The target was UDP-4-amino-4,6-dideoxy-N-acetyl-beta-L-altrosamine N-acetyltransferase from Campylobacterales.

Target sequence: MIQLHNFTTLDVSQKELILSWRNHPTVRKWMINDNEISLEEHLHFIDLLGTKTNSCYCLVQNESQYIGVINLTHIHNNSAELGIYANPDMRGVGSVLMTALIDYASTLGISHLVANVFITNVRAQKLYQKFEFTEIRRIESNKKKMMTLERKL

Starting minibinder sequence: MEIEKKLESLSQEEFEEFLDRSMFSPNGYGSKKLLEIVAEAAKKSPKVRKNYLKFLKENPILEKYKKLL

This is the structural model for those sequences.
């Protein structure tokens, strides 16, 4: 059974867990902001999320395991940008996370999803393709080349 | 200096959108460092200062960063 825990409802240990995932080298290297995030910055970000109506971040639980994070940002006119990162101690959870994200987006009335991914992140690109995302453009941000993919729900 | 010139060139609405997108990007973490950079620009530019203070007022949880000025 999949459960979603909004970041604004997390306890201290859950907040520290997702920070450890976000800072794990295998996760962090694929982030636009690839700096290590301090606990102070992390707690501040979660507080900021409590003031936003156009962004949602969730810790994903499958049965007794915390498997990753999903997020929808810049929610506007039934469209949103997405983000996903997995618990680095687990393998093969990307499809479960993406399914959970798409289901959650549908409950919010979102019918159009956009993802940006580094051109070098082949694993993420394959995951998006598996879930019927199609490339619509290539962009450069901070000297890093990315592609934008989209899917209509 | 590039970021300072960009901040000076933005309308109030563009300034708010820039900060919001920077703070709440997918998987991204906006940072206290961004607000420190903006506060430094605000010390040098009345326009940036006005936009910064309005942004903080509209985001009450960020009001404590007024002290960076």
């Amino acid at each position: 059974m999949i459960q979603l825990h909004n970041f604004t409802t997390l306890d201290v240990s859950q907040k520290e867990l997702i920070l450890s995932w976000r800072n794990h080298p295998t996760v962090r290297k694929w982030m636009i902001n690839d700096n290590e995030i301090s606990l102070e910055e992390h707690l501040h970000f979660i507080d900021l999320l409590g003031t936003k109506t156009n962004s949602c971040y969730c810790l994903v639980q499958n049965e007794s395991q915390y498997i990753g994070v999903i997020n929808l940002t810049h929610i506007h006119n039934n469209s949103a940008e997405l983000g996903i990162y997995a618990n680095p101690d687990m393998r093969g959870v990307g499809s479960v996370l993406m399914t959970a994200l798409i289901d959650y987006a549908s409950t919010l009335g979102i019918s159009h999803l956009v993802a940006n991914v580094f051109i070098t992140n082949v694993r993420a690109q394959k995951l998006y393709q598996k879930f019927e995302f199609t490339e619509i453009r290539r962009i450069e941000s901070n000297k890093k080349k990315m592609m934008t993919l989209e899917r209509k729900l | 200096m590039e970021i300072e010139k960009k901040l000076e060139s933005l309308s109030q609405e563009e300034f708010e959108e820039f900060l919001d997108r920077s703070m709440f990007s997918p998987n991204g973490y906006g940072s206290k460092k961004l607000l420190e950079i903006v506060a430094e620009a605000a010390k040098k530019s009345p326009k940036v200062r006005k936009n910064y203070l309005k942004f903080l007022k509209e985001n009450p949880i960020l009001e404590k960063y007024k002290k960076l000025l």

All structures and binding effects described here were predicted by computation, and none was measured.

## Mutant 1: Arg21Trp and Gly28Leu

Arg21Trp with Gly28Leu reduced predicted binding. In the binder's second helix, Arg21 had packed against and hydrogen-bonded to target His74 and formed a salt bridge with target Glu81. Gly28, in the following loop, had only grazed the target. Tryptophan removed the charge and leucine added bulk, but the mutant could not be placed reliably on the target, and neither change could be singled out.

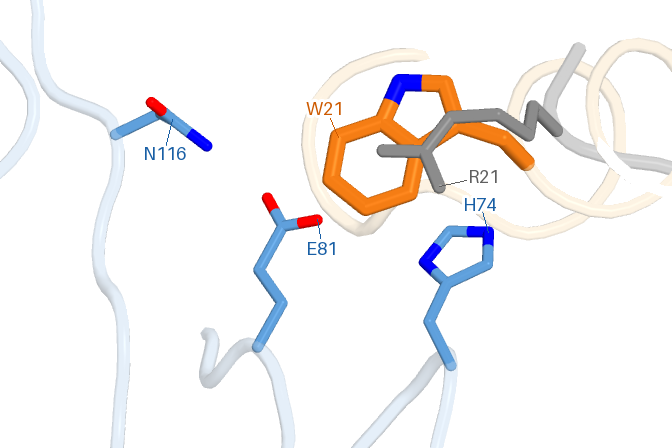
Arg21Trp near target His74, Glu81 and Asn116, with the old side chain in gray, the new one in orange and target residues in blue. Each close-up shows one of several predicted models, with close polar atoms joined by dashes; some don't hold up in repeat predictions, and the text doesn't count them.

## Mutant 2: Pro26Phe and Tyr65Asn

The calculation disfavored Pro26Phe with Tyr65Asn. Binder loop residue Pro26 had rested on target Glu81 and Leu82, and Tyr65, in the fifth helix, on target His44. No dependable model of the complex emerged. Crowding in the loop or the loss of the tyrosine ring might have been responsible.

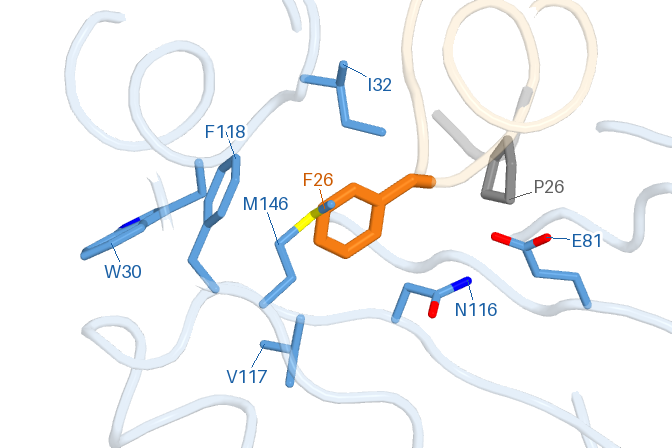
Pro26Phe with nearby target residues, including Trp30, Ile32, Glu81 and Phe118.

## Mutant 3: Asn27Ala

Predicted affinity decreased with Asn27Ala. This binder loop residue had packed against target Met31, Gly83 and Tyr85. Its side chain hydrogen-bonded to target Asn71 and the backbone of Ile84, and its own backbone to target Arg22 and Asn71. Alanine lacks the amide that lets asparagine both donate and accept hydrogen bonds. The binder's position became uncertain without it, suggesting that Asn27 was an anchor.

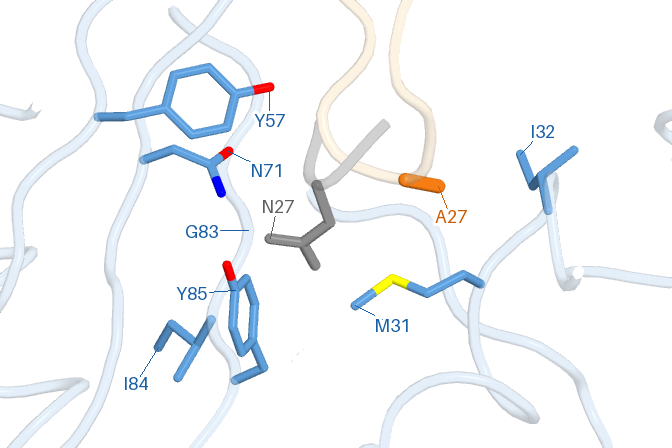
Asn27Ala among target Met31, Asn71, Gly83, Ile84 and Tyr85.

## Mutant 4: Ser31Ile

Ser31Ile improved predicted binding and became the parent sequence. In the binder's third helix, serine had scarcely reached target Glu41. Isoleucine packed against target Phe45 and made a backbone hydrogen bond to Glu41, so a larger, nonpolar side chain appeared to suit this aromatic surface. Elsewhere, binder Met23 gained packing on target Leu48, binder Gly30 a backbone hydrogen bond to Glu41, and binder Lys64 a salt bridge with target Glu40.

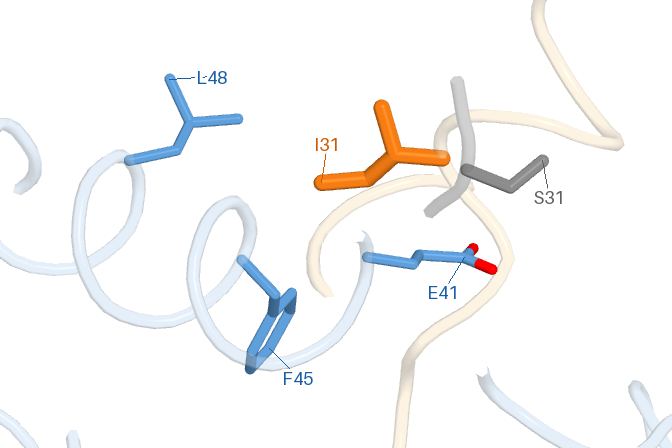
Ser31Ile beside target Glu41, Phe45 and Leu48.

## Mutant 5: Ile61Leu and Glu63Lys

Ile61Leu with Glu63Lys, both in the binder's fifth helix, was favored by the calculation, and the pair was carried forward. Leu61 kept isoleucine's packing on target Asp47 and Leu48 and added a backbone hydrogen bond to target His44. Position 63 made no lasting contact before or after. Binder Asn27 gained a backbone hydrogen bond to target Tyr57, while the recent Met23 and Gly30 contacts disappeared. Leucine's greater helical preference may have contributed, but the charge reversal could also have mattered.

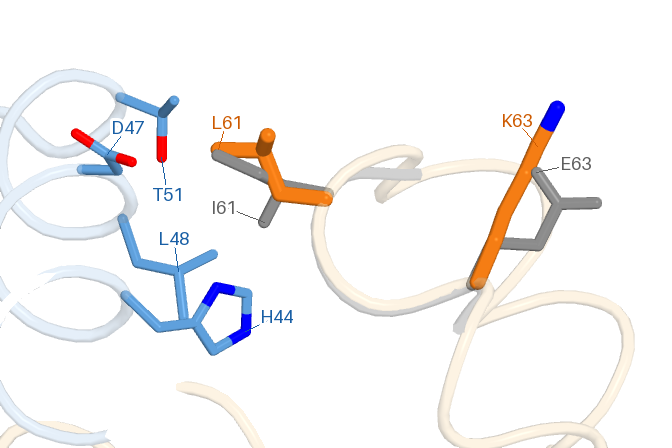
Ile61Leu and Glu63Lys, with target His44, Asp47, Leu48 and Thr51.

## Mutant 6: Met23Ile

Met23Ile was expected to hurt binding. Methionine, in the binder's second helix, had only brushed target Phe45, and isoleucine lay just as loosely against Phe45 and Leu48. Binder Gly28, however, lost a backbone hydrogen bond to target Arg22. The stiffer, beta-branched side chain may have disturbed the nearby loop.

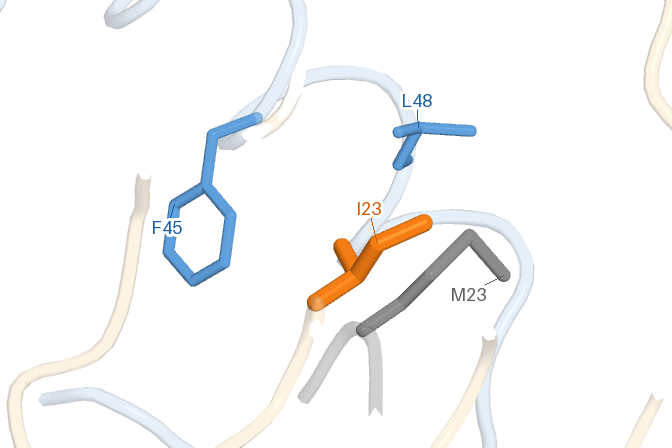
Met23Ile near target Phe45 and Leu48.

## Mutant 7: Pro26Val and Asn27Ile

Pro26Val with Asn27Ile greatly reduced predicted binding, and no trustworthy arrangement of the complex was found. Binder Pro26 had packed on target Glu81 and Leu82, while Asn27 had hydrogen-bonded through its side chain to target Asn71 and Ile84. Isoleucine offered bulk but no polar group for those partners, a plausible cause, although valine might have shared the blame.

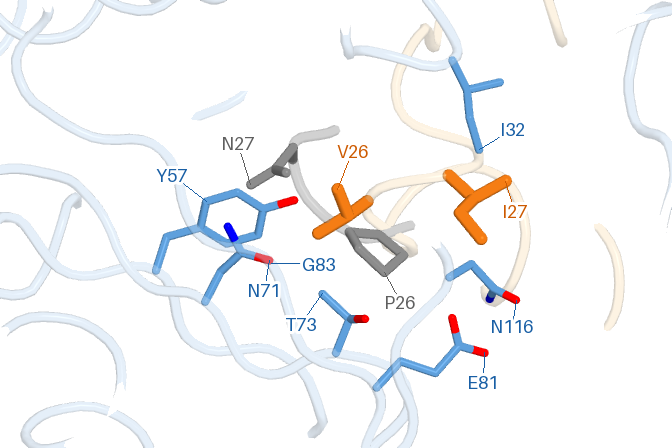
Pro26Val and Asn27Ile laid onto the parent's pose, near target Tyr57, Asn71, Glu81 and Gly83.

## Mutant 8: Pro26Gly and Asn27Ala

The combination of Pro26Gly and Asn27Ala was strongly disfavored by the calculation. It removed both the binder's proline ring from target Glu81 and Leu82 and its amide from target Asn71 and Ile84, leaving the binding mode unresolved. Since Asn27Ala alone had been harmful in the starting design, the result said little about glycine at position 26.

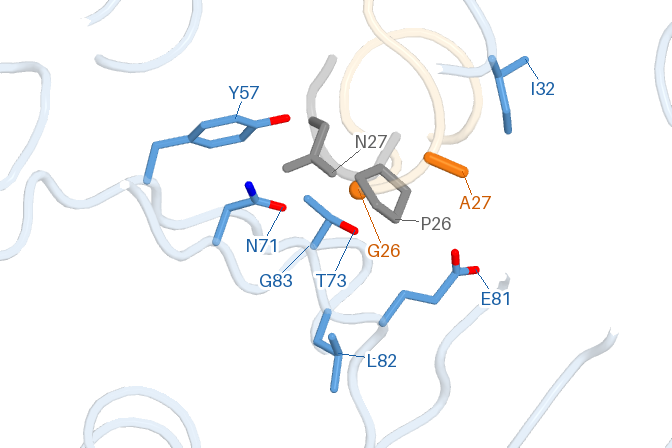
Pro26Gly and Asn27Ala superimposed on the parent's pose, near target Asn71, Glu81, Leu82 and Gly83.

## Mutant 9: Asn27Ala

Asn27Ala, now made alone in the current parent sequence, sharply decreased predicted affinity. The binder again had no well-defined position. The changes inherited in its third and fifth helices evidently could not compensate for the amide's hydrogen bonds and its packing on target Met31, Gly83 and Tyr85.

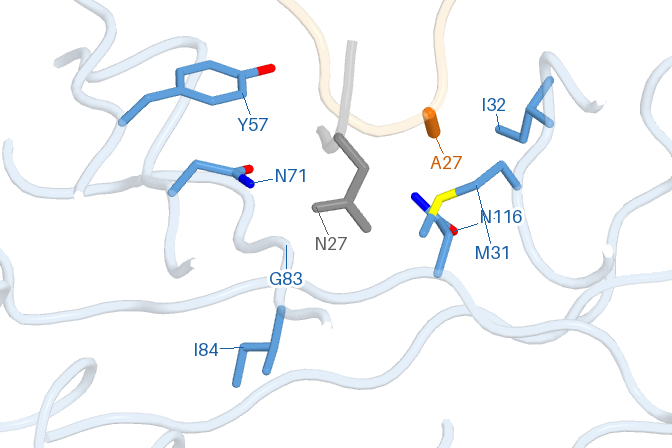
Asn27Ala laid onto the parent's pose, with target Met31, Asn71, Gly83 and Ile84.

## Mutant 10: Asn27Ala and Glu36Lys

Predicted binding fell steeply when Asn27Ala was paired with Glu36Lys. Glu36, in the binder's third helix, had made no persistent target contact, and reversing its charge did not restore a credible complex. Loss of the Asn27 side chain was enough to account for the outcome.

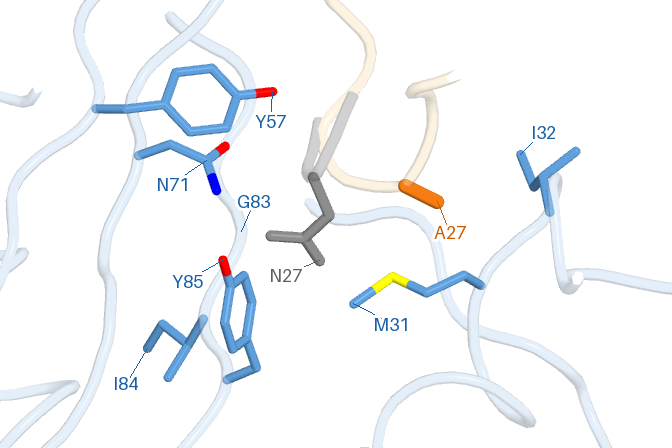
Asn27Ala with target Met31, Tyr57, Asn71, Ile84 and Tyr85.

## Mutant 11: Arg21Ser, Pro26Tyr and Asn27Tyr

Together, Arg21Ser, Pro26Tyr and Asn27Tyr were expected to hurt binding severely. The mutant shortened the binder side chain that had lain on target His74 and put large rings where proline had met target Glu81 and asparagine had met target Asn71. Tyrosine can hydrogen-bond, but its hydroxyl lies much farther out than asparagine's amide. No reliable model resulted, and the effects could not be separated.

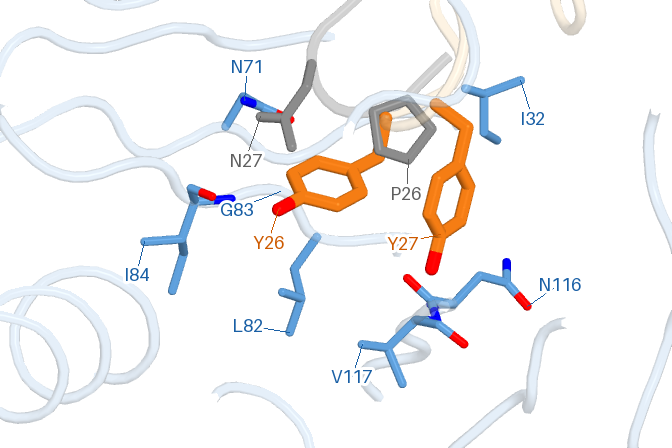
Pro26Tyr and Asn27Tyr overlaid on the parent's pose, near target Ile32, Asn71, Leu82 and Ile84.

## Mutant 12: Gly28Ile

With Gly28Ile, predicted affinity decreased greatly. The backbone of binder Gly28 had hydrogen-bonded to target Arg22 and Tyr57, whereas isoleucine packed on target Ile32 instead. Its neighbors shifted too: binder Pro26 gained packing on target Asn71, and Asn27 a backbone hydrogen bond with Ile32, but Ser25 lost its bond to Tyr57, and Asn27 its bonds to Arg22 and Tyr57. A side chain at position 28 apparently forced the loop into a poorer arrangement.

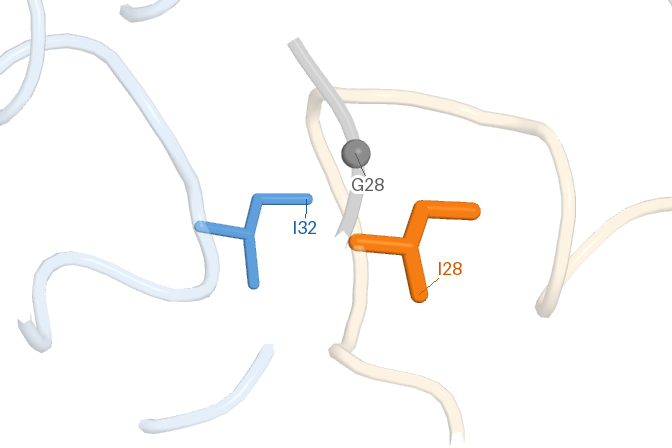
Gly28Ile beside target Ile32, with the old binder laid onto the new pose.

## Mutant 13: Arg21Tyr, Ile31Lys and Tyr65Glu

The calculation strongly disfavored Arg21Tyr, Ile31Lys and Tyr65Glu in combination. These binder positions had packed on target His74, Phe45 and His44, respectively, and the mutant could not be positioned with any certainty. A charged lysine seemed a poor match for Phe45, but any of the three changes could have contributed.

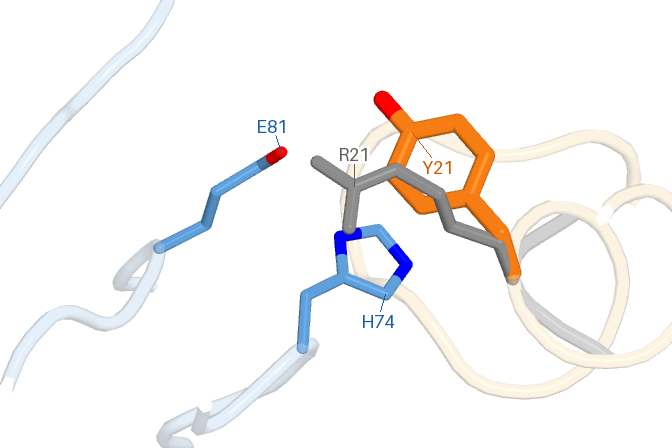
Arg21Tyr laid onto the parent's pose, with target His74 and Glu81.

## Mutant 14: Glu13Lys, Ser25Gly and Pro26Gly

Glu13Lys, Ser25Gly and Pro26Gly increased predicted affinity, and all three entered the parent sequence. Position 13, in the binder's second helix, had no stable target contact in either form. In the loop, Gly25 gave up serine's backbone hydrogen bond to target Tyr57 and only skimmed target Thr73 and Glu81. Gly26 exchanged proline's packing for a backbone hydrogen bond to Glu81; unlike proline, glycine has a backbone NH to donate.

Binder Phe24 gained a backbone hydrogen bond to Tyr57 and packing on target Ser55 and Thr73. Binder Asn27 lost its backbone bonds to target Tyr57 and Asn71 and its bond to Ile84, but kept its side-chain bond to Asn71. The glycines may have let the loop settle more comfortably, though no change was tested alone.

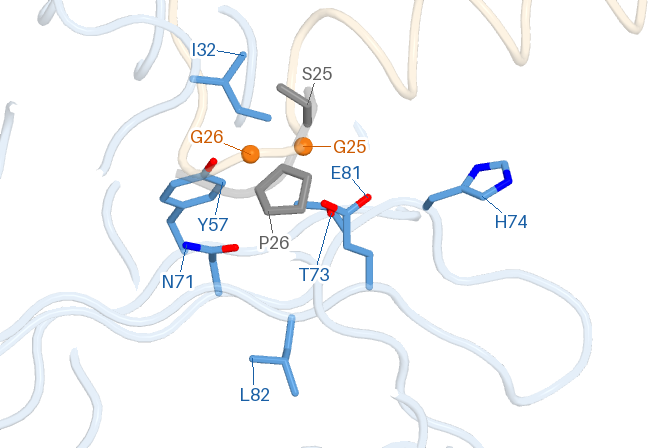
Ser25Gly and Pro26Gly near target Tyr57, Thr73, Glu81 and Leu82.

## Mutant 15: Arg21Ile, Asn27Gly and Leu61Ala

Predicted binding was much reduced by Arg21Ile, Asn27Gly and Leu61Ala. The binder lost the side chains that had engaged target His74, Asn71 and the Asp47 and Leu48 surface, and its placement became indeterminate. The result agreed with the earlier dependence on Asn27 without isolating it.

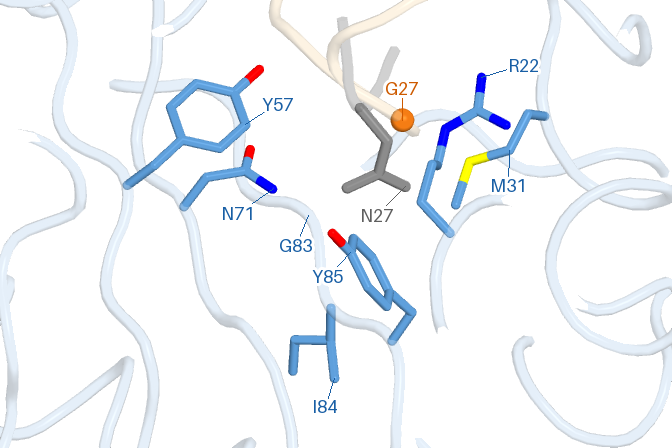
Asn27Gly among target Arg22, Met31, Asn71, Gly83 and Tyr85.

## Mutant 16: Glu17Ile and Gly28Ala

Glu17Ile with Gly28Ala caused a large decrease in predicted affinity. In the binder's second helix, Glu17 had lightly touched target His74, and isoleucine made no sustained contact. Ala28 kept the backbone hydrogen bond to target Arg22 but lost the one to Tyr57. Binder Asn27 also lost its bond to Arg22, and Phe24 its packing on target Ser55 and Thr73. New contacts from binder Lys32 to target Glu41, and from Leu61 and Leu62 to target His44, did not compensate. Even a methyl group may have been too much at position 28, although Glu17Ile could have played a part.

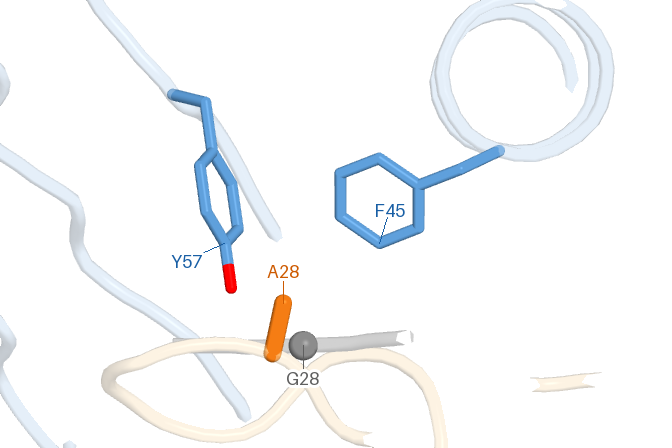
Gly28Ala beside target Phe45 and Tyr57.

## Mutant 17: Ile31Val and Leu34Ile

Ile31Val with Leu34Ile, both in the binder's third helix, was expected to help binding, and both changes were kept. Ile31 had packed on target Phe45 and Leu48, while the smaller valine retained only Leu48. Position 34 had no regular target contact either way. Binder Glu17 gained packing on target His74, Asn27 recovered its hydrogen bond to target Ile84, and Leu61 its bond to target His44. Binder Phe24 lost contact with target Ser55, and Asn59 a hydrogen bond to target Lys52. The local contacts did not explain the gain, which may have reflected a small repositioning of the binder.

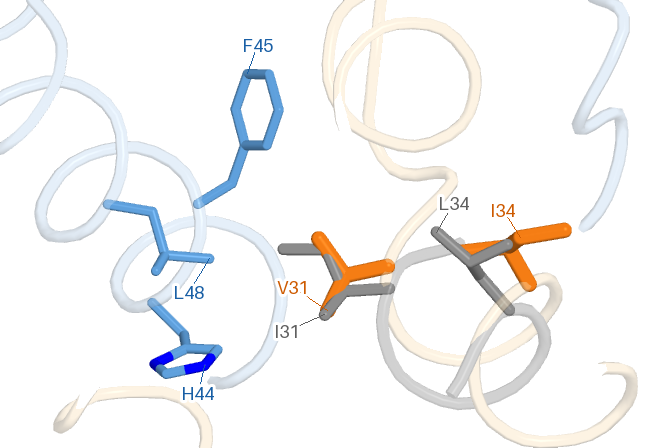
Ile31Val and Leu34Ile, with target His44, Phe45 and Leu48.

## The resulting design

Mutant 17 was the best design overall, with a confidently modelled interface and far better predicted binding than the start. It carried Glu13Lys, Ser25Gly, Pro26Gly, Ser31Val, Leu34Ile, Ile61Leu and Glu63Lys.

Final sequence: MEIEKKLESLSQKEFEEFLDRSMFGGNGYGVKKILEIVAEAAKKSPKVRKNYLKFLKENPLLKKYKKLL

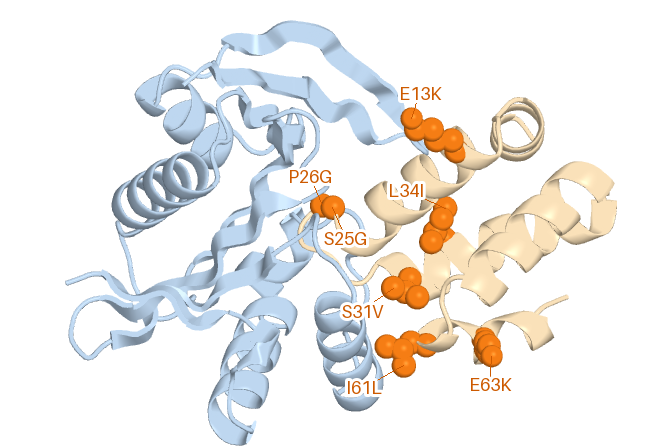
The final complex, with the target in pale blue, the binder in pale orange and side chains that differ from the start as orange spheres.

The predictions favored a binder whose loop lay close against the target. The clearest requirements were asparagine at binder position 27, hydrogen-bonding to target Asn71 and Ile84, and glycine at 28, with its backbone bonded to target Arg22 and Tyr57. Every mutant that replaced either was disfavored. Glycines at 25 and 26 were favored as part of a combined change, with Gly26 bonding to target Glu81.

Around the loop, the predictions favored nonpolar side chains against the target helix bearing Phe45 and Leu48, supplied by binder Phe24, Val31, Leu61 and Leu62. Binder Tyr29 packed on target Arg22, Ile37, His42 and Phe45, Asp20 paired with target Lys52, and Arg21 engaged target His74. Of these, Asp20, Phe24, Tyr29 and Leu62 were never varied, and Arg21 was replaced only alongside other changes. The changes to avoid were loss of the amide at 27, added bulk at 28, isoleucine at 23 and, less certainly, large rings at 26 or a charge at 31.